The target is divalent-cation tolerance protein CutA from Enterobacterales: MSDRPVCDVVVILCTAPDESCAQRLAKLLLEMQLAACVTLLPGAQSLYYWEGRLEQQTEVQMLIKSDISHQQALLAHLKHHHPYETPELLVLPVVGGDSDYLTWLNASLR

The starting antibody Fv, numbered sequentially along each chain, is: VH: QVQLQESGPGLVKPSQTLSLTCSFSGFPLPRYKLRIGWIRQPSGKGLEWLAHILNSGTAYYNPSLKSRLTISKDTSKNQVSLKITSVTAADTAVYFCAHTGPDGIAFAYWGQGTLVTVSS VL: DIQMTQSTSSLSASVGDRVTITCRASQSIAFFLNWYQQKPGKAVKLLIYYADELESGVPSRFSGSGSGTDYTLTISSLQQEDFATYFCQQDLVVPYTFGQGTKLEIK

Predicted complex (target, then binder):
């Protein structure tokens, strides 16, 4: 009987106001071994209503690869150090992936 | 653009509660958090972070004084208050309020400080 | 708690000197290290944040460096107005903690 391991990997979505901020947040998570990899996508356009007005901002989209066991600490540190009052912090469960990549990812976390 | 000013009692007797108020003006850009904290400096000594509070009302305390500290905010008056209960001579210090800068990671804006002396 | 150590409590230097002040954290602080300047009768002033980012309005003769546990503030050519006490501070985790200060005095 094969008991498939539950995939415990997550991707956290977070936007930063600029590349400098995104890099600081990424380095924080990597230094603390709360994330295995952070991919930064500059040039994102975010549209939203704020106090009744439509806003449009150029931001950096962060794709943060981590796991369920580090998720709570990751979100807490990211929120604490983020310049926004209510930053985008969304957790996307990973339903599977390449086994070698997932092994590397888990080994990169404390 | 952020301006901060402390006000306090100057003199407090031992065992009483020390109350401090920080009045502030000027806000950072929209969406950016407000983080205001208190730092103190006893005469001839270094700086000690005491507490800070976020716009959400979430408060953080130095655990060495945690049971004696209360930080609160009054958004309608643009004020942040700190209370320290059961004061002793060790609480004699200059008390500063400070606000983080637009990056949200360092205290970029400081008041001039207010001296509080605990003496019978 | 993360302890911050400035091993030198005072330095003597002359105008024009290159000055280096060091700061050590009891554990890695991931570049979350700030430098402040304090002069008597004046507000505390932020100089450097995030180890090496210069605060707006601070002269370019100030620079920061370091990583992990070891951080350095450098003044490349000391000016008369730079005689003050300098504090490092970590803001990675609460409680935020300061070094004991390094007083920079005229030689």

None of these binders has been made or tested, so all structures and binding effects are computed predictions.

Does binding get better or worse with heavy I105V/light S28N? Heavy I105 rests against target R24, and light S28 hydrogen-bonds to target E31.

Prediction: Better, most likely, and this becomes the working design. Light N28 keeps the bond and also packs against E31, light A30 reaches target M32, and heavy V105 only grazes R24. The longer amide may fit this helix better, but neither substitution can be credited alone.

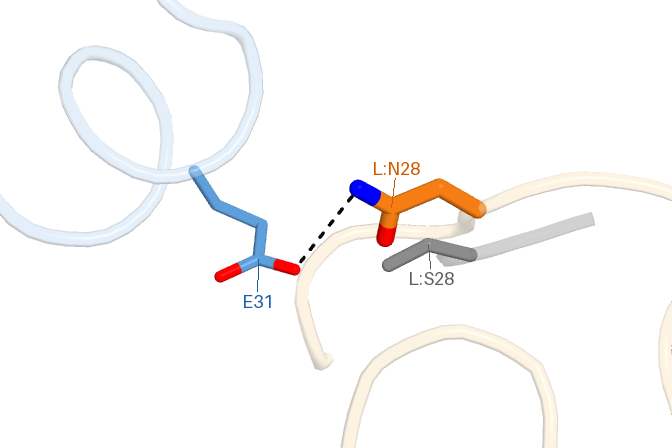
Light S28N beside target E31, with the old side chain gray, the new one orange and the target blue. Only one of the repeated predictions is pictured each time, with dashes for its possible hydrogen bonds; the text follows the consensus of the predictions, so the two can differ.

Is heavy Y32L/light D91G a gain, a loss or neutral? Heavy Y32 lies against target P17, P83 and Y84, while light D91 skims target H80 and H81.

Prediction: Neutral, so the working design stays. Leucine retains only Y84, and light Y96 loses its hydrogen bond to H80, while heavy V105 settles against target R24. Neither original side chain seems essential.

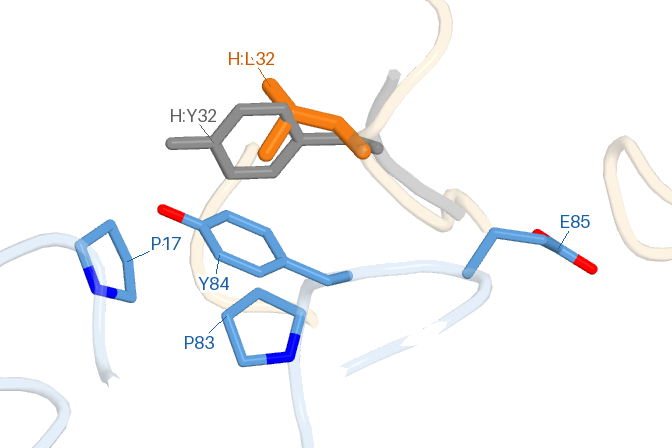
Heavy Y32L with target P17, P83, Y84 and E85.

True or false: heavy Y32F/L34H binds less tightly than the working design? The tyrosine touching target P17, P83 and Y84 gives up its hydroxyl, and heavy L34 only brushes target E85.

Prediction: False; modelled binding is roughly equal, and neither substitution is kept. Phenylalanine preserves the ring's contacts, and histidine has no steady partner on the target. The hydroxyl apparently adds little.

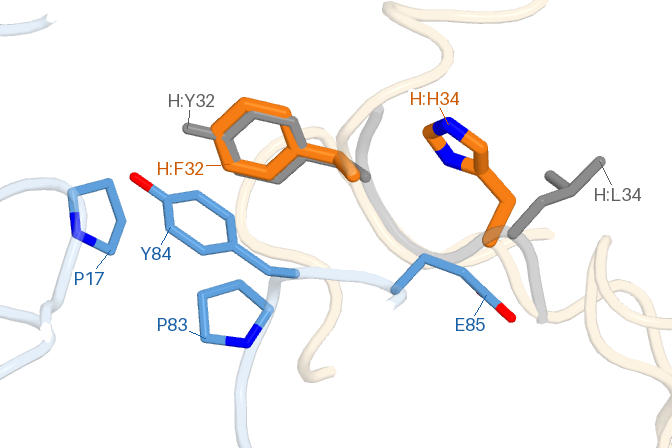
Heavy Y32F/L34H with target P17, P83, Y84 and E85.

Light N28 both hydrogen-bonds to target E31 and packs against it. Would you expect tighter or weaker binding with light N28Y?

Prediction: Weaker, most likely, so asparagine stays. Tyrosine keeps both interactions, but light A30 loses its contact with E31, while heavy R31 gains one with target W50. The bulky ring may disturb its own loop, though the contacts offer no clear explanation.

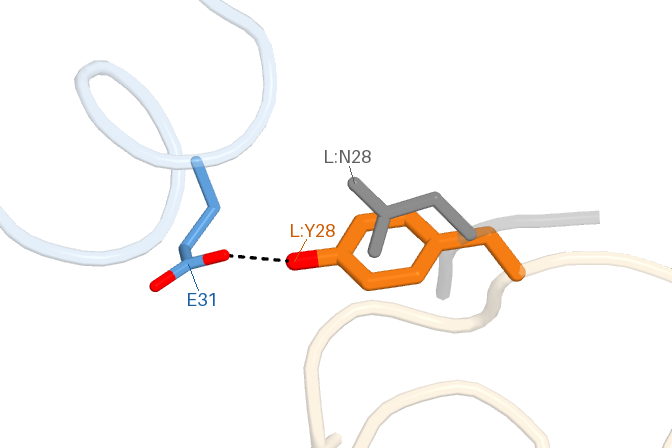
Light N28Y beside target E31.

How would you label heavy Y32K/light Y50Q: gain, loss or neutral? Heavy Y32 covers target P17, P83 and Y84, and light Y50 leans on target R24 and bonds to its backbone.

Prediction: Neutral, and the variant is set aside. Lysine just grazes P83, and glutamine keeps the R24 packing without the bond. New contacts, from heavy K33 to P83 and light F31 to target L28, may offset the losses.

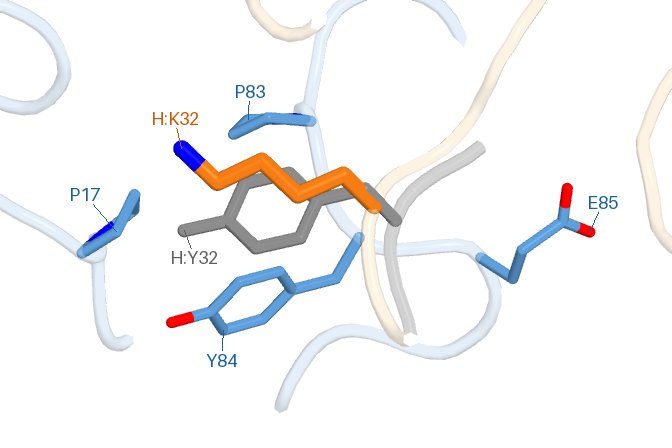
Heavy Y32K with target P17, P83, Y84 and E85.

Light F32 presses against target L28 and H81. Is it true or false that light F32S loosens binding?

Prediction: False; it is expected to bind more tightly and becomes the working design. Serine hardly reaches either residue, but heavy V105 now meets H81, light Y50 bonds to the backbone of L28, and light E53 packs against target R24. Removing the ring plausibly lets its neighbours sit closer to the target's helices.

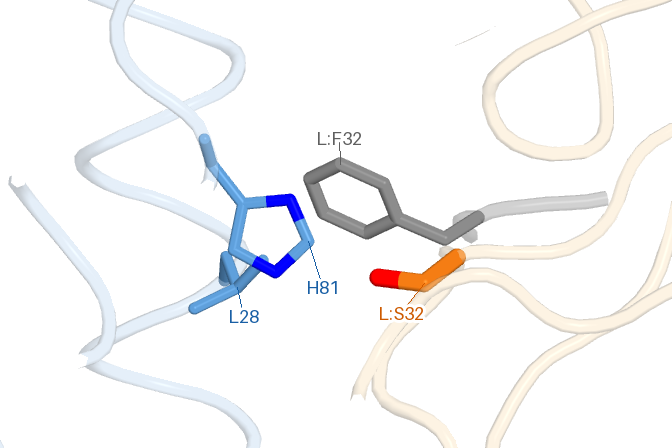
Light F32S with target L28 and H81.

Is binding stronger or weaker with heavy R31G? The arginine forms a salt bridge with target E59, hydrogen-bonds to target Y48, and lies against target Y48, W50 and Y84. Its backbone bonds to that of target E85.

Prediction: Most likely neither, and arginine stays. Glycine preserves only the backbone bond. The contacts do not explain this tolerance; perhaps immobilizing and desolvating a long, charged side chain costs about what it earns.

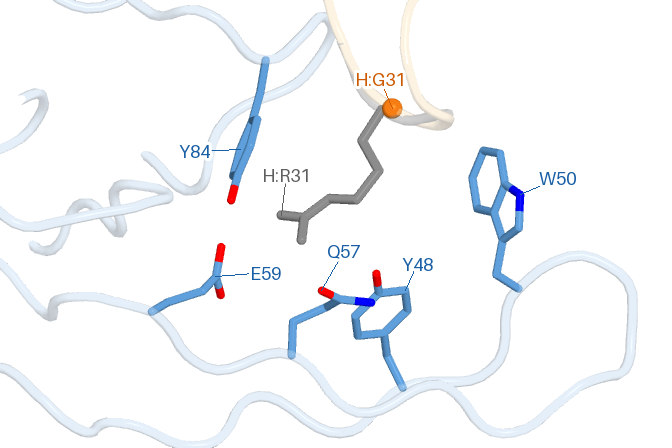
Heavy R31G with target Y48, W50, Q57, E59 and Y84.

Gain, loss or neutral for heavy R31D/R35K/N55Q? Heavy R31 spans target E59 and the nearby aromatics, heavy R35 bonds to the backbone of target H80, and heavy N55 skims target E85.

Prediction: A large loss, and nothing is kept. Aspartate retains only the E85 backbone bond, lysine makes no steady target contact, and glutamine still just brushes E85. An acid near E59 may be repelled, and lysine may lack arginine's reach toward H80, but these effects cannot be separated.

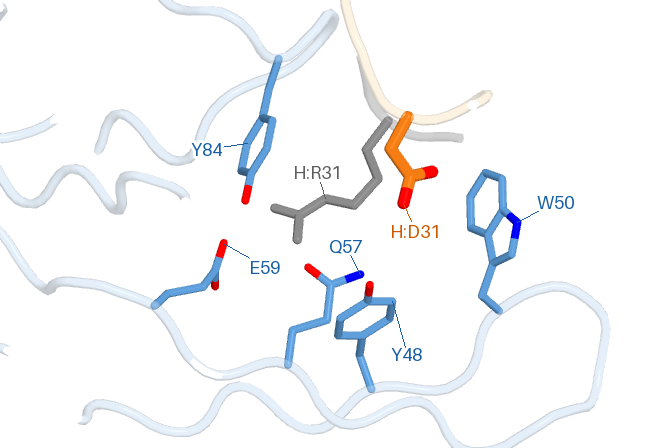
Heavy R31D with target Y48, W50, Q57, E59 and Y84.

True or false: light N28K/S32Q weakens binding? In the working design, light N28 bonds to both the side chain and backbone of target E31, while light S32 scarcely meets target L28 and H81.

Prediction: True, computed binding is weaker, and the variant is dropped. Lysine loses hold of E31 despite their opposite charges, and glutamine packs against L28 and H81 as phenylalanine does. The lost bonds, the restored bulk or both could be responsible.

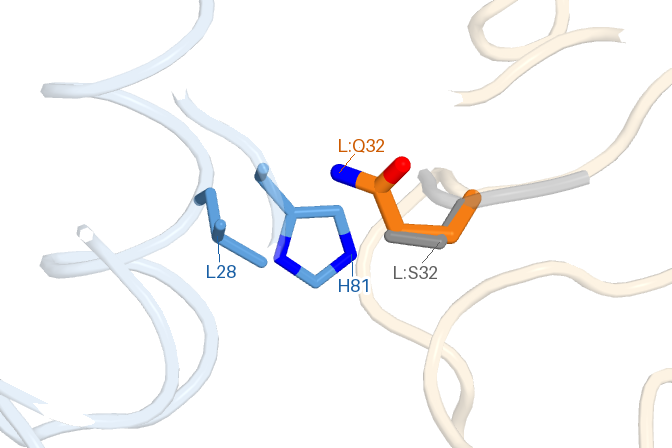
Light S32Q with target L28 and H81.

Does heavy R31G/G104Y bind better or worse? Heavy R31 engages target Y48, W50, E59, Y84 and E85, whereas heavy G104 only grazes target P83.

Prediction: Worse, most likely, so the working design stands. Tyrosine makes just a glancing contact with target R24, heavy N55 replaces heavy S56 in bonding to E85, and heavy D103 approaches the like-charged target D18. Since R31G alone is neutral, suspicion falls on G104Y, which may distort a loop that relies on glycine's flexibility.

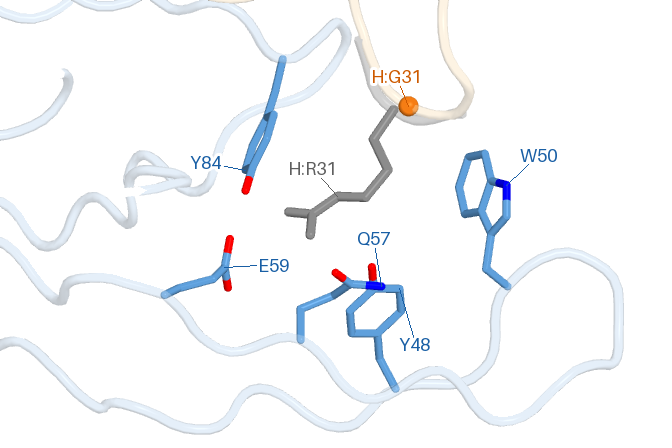
Heavy R31G facing target Y48, W50, Q57, E59 and Y84.

Light Y50 rests on target R24 and bonds to the backbones of target R24 and L28. Would you call light Y50E a gain, a loss or neutral?

Prediction: A loss, and tyrosine stays. Glutamate still lies against R24 but forms neither the backbone bonds nor a salt bridge. Glutamine is tolerated here in an earlier pairing, so the charge is the likelier culprit, perhaps because it is partly buried or close to light E53.

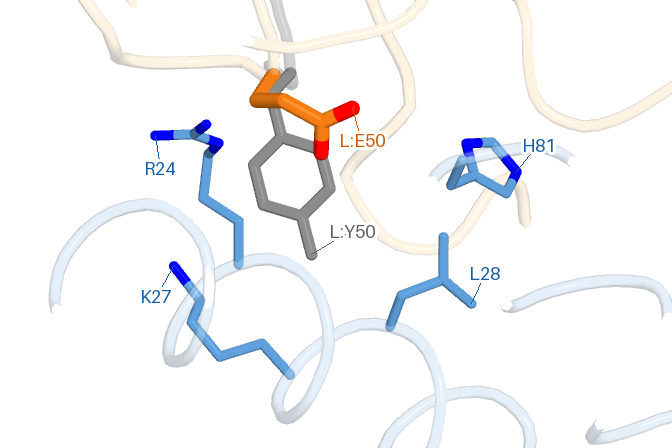
Light Y50E with target R24, K27, L28 and H81.

Is it true that heavy R31G/L34N with light N28S binds less tightly? Heavy R31 holds target E59 and its aromatic neighbours, heavy L34 brushes target E85, and light N28 bonds to target E31.

Prediction: True, modelled binding weakens, and the variant is discarded. Glycine keeps only the E85 backbone bond, heavy N34 has no steady target contact, and light S28 hardly reaches E31. Losing the hold on E31 is a plausible cause, although L34N may contribute.

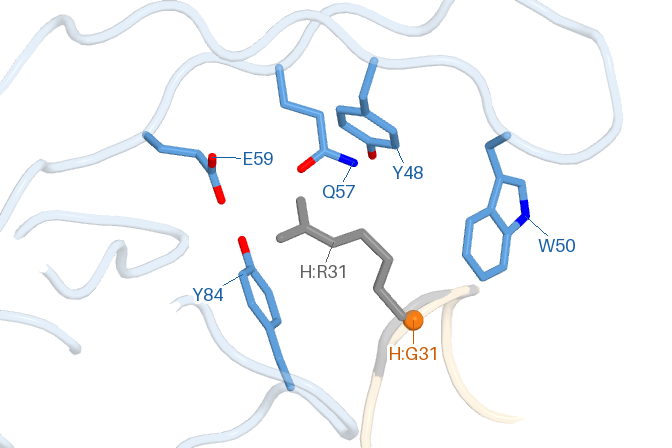
Heavy R31G near target Y48, W50, Q57, E59 and Y84.

Better or worse with heavy L34Q/T100N and light V93G? Heavy L34 skims target E85, heavy T100 has no steady target contact, and light V93 grazes target H77 and H80.

Prediction: Better, most likely, and all three enter the working design. The new residues touch the target faintly at most, but light E53 gains a salt bridge with target R24. An indirect adjustment of the loops seems likely, though its source cannot be singled out.

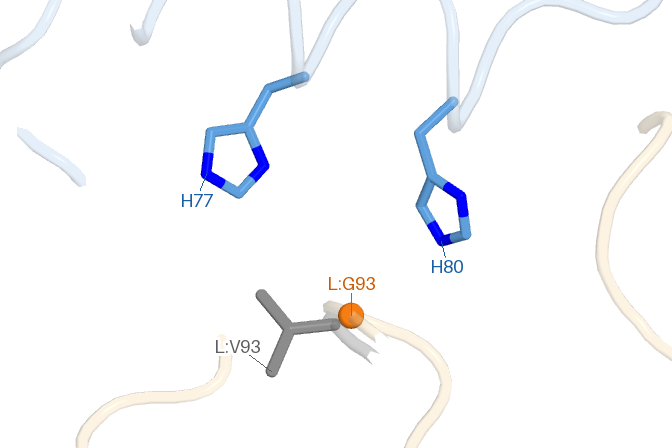
Light V93G with target H77 and H80.

Which label fits heavy K33M/P102I with light Y96Q: gain, loss or neutral? Heavy K33 bonds to the backbones of target K79, H80, H82 and P83 and touches target Y84. Heavy P102 skims P83, and light Y96 rests on H80.

Prediction: A large loss, so none is adopted. Methionine keeps only the Y84 contact, while isoleucine and glutamine merely graze P83 and H80. Lysine's ammonium probably caps the exposed carbonyls at a target helix end, which methionine cannot do, though the other substitutions may share the blame.

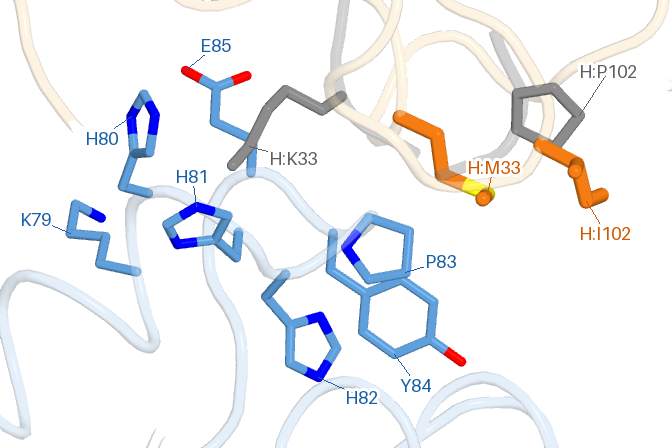
Heavy K33M/P102I with target K79, H80, H81, H82, P83, Y84 and E85.

Heavy R35 hydrogen-bonds to the backbone of target H80. True or false: heavy R35Y binds less tightly?

Prediction: True, weaker binding is expected, and arginine stays. Tyrosine finds no steady target partner, heavy V105 loses target H80 and H81, and heavy K33 loses target Y84, although heavy D103 gains a salt bridge with target R24. Arginine's long, charged donor probably helps seat this helix end.

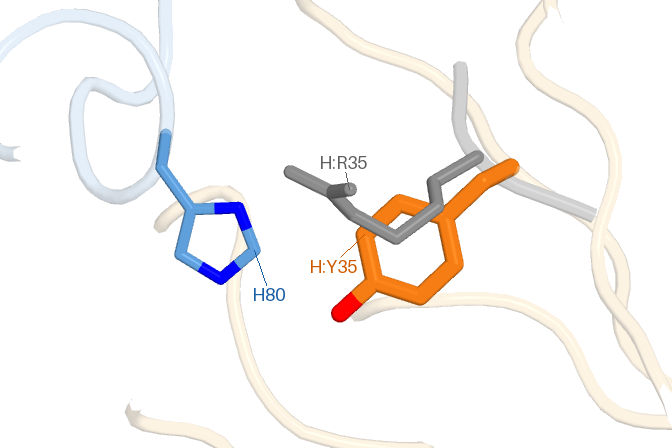
Heavy R35Y beside target H80.

Does binding improve or worsen with light Y50A? The tyrosine lies against target R24 and bonds to the backbones of target R24 and L28.

Prediction: Most likely neither, and the working design is unchanged. Alanine loses the bonds and scarcely reaches R24. Those interactions therefore seem dispensable, which supports the idea that glutamate's trouble here is its charge.

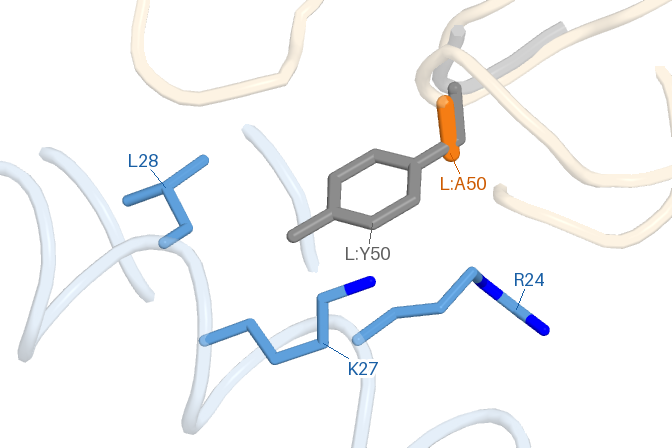
Light Y50A with target R24, K27 and L28.

Is heavy S56R/D103K with light F31Y a gain, a loss or neutral? The backbone of heavy S56 bonds to target E85, heavy D103 brushes target R24 and H81 through P83, and light F31 lies against target K27 and E31.

Prediction: A loss, and the variant is not kept. Arginine trades the E85 bond for packing, lysine bonds to R24 through its own backbone, and tyrosine preserves the ring's contacts. Heavy V105 loses target H80. A positive charge near R24 may be unfavorable, but no single cause is isolated.

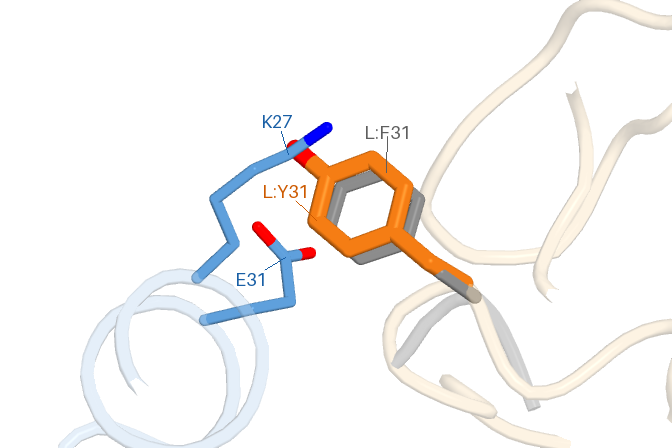
Light F31Y with target K27 and E31.

The best design overall carries heavy L34Q/T100N/I105V and light S28N/F32S/V93G. It is predicted to bind far better than the start, with a confidently modelled interface.

Its sequence is: VH: QVQLQESGPGLVKPSQTLSLTCSFSGFPLPRYKQRIGWIRQPSGKGLEWLAHILNSGTAYYNPSLKSRLTISKDTSKNQVSLKITSVTAADTAVYFCAHNGPDGVAFAYWGQGTLVTVSS VL: DIQMTQSTSSLSASVGDRVTITCRASQNIAFSLNWYQQKPGKAVKLLIYYADELESGVPSRFSGSGSGTDYTLTISSLQQEDFATYFCQQDLGVPYTFGQGTKLEIK

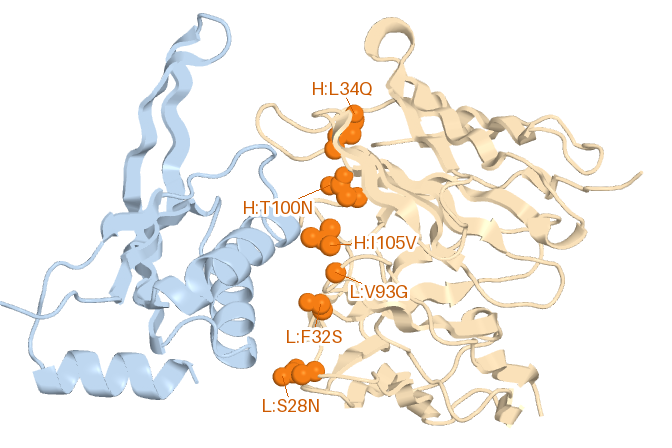
The final complex, with the target pale blue, the binder pale orange and side chains that differ from the start as orange spheres.

What, then, does CutA want from a binder? The predictions favor long, positive hydrogen-bond donors, heavy K33 and R35, facing the target backbone from K79 to H82. They favor an amide at light 28 beside target E31, and a small residue at light 32, which seems to let heavy V105 reach target H81 and light E53 reach target R24.

Abundant contacts are a poor guide to importance, since heavy R31, heavy Y32 and light Y50 can each be trimmed with little predicted change. The predictions argue against an acid at light 50, bulk at light 28 or 32, and tyrosine at heavy 35. Less certainly, because the substitutions come in combination, they also argue against replacing heavy K33, enlarging heavy G104, or placing like charges opposite target E59 and R24.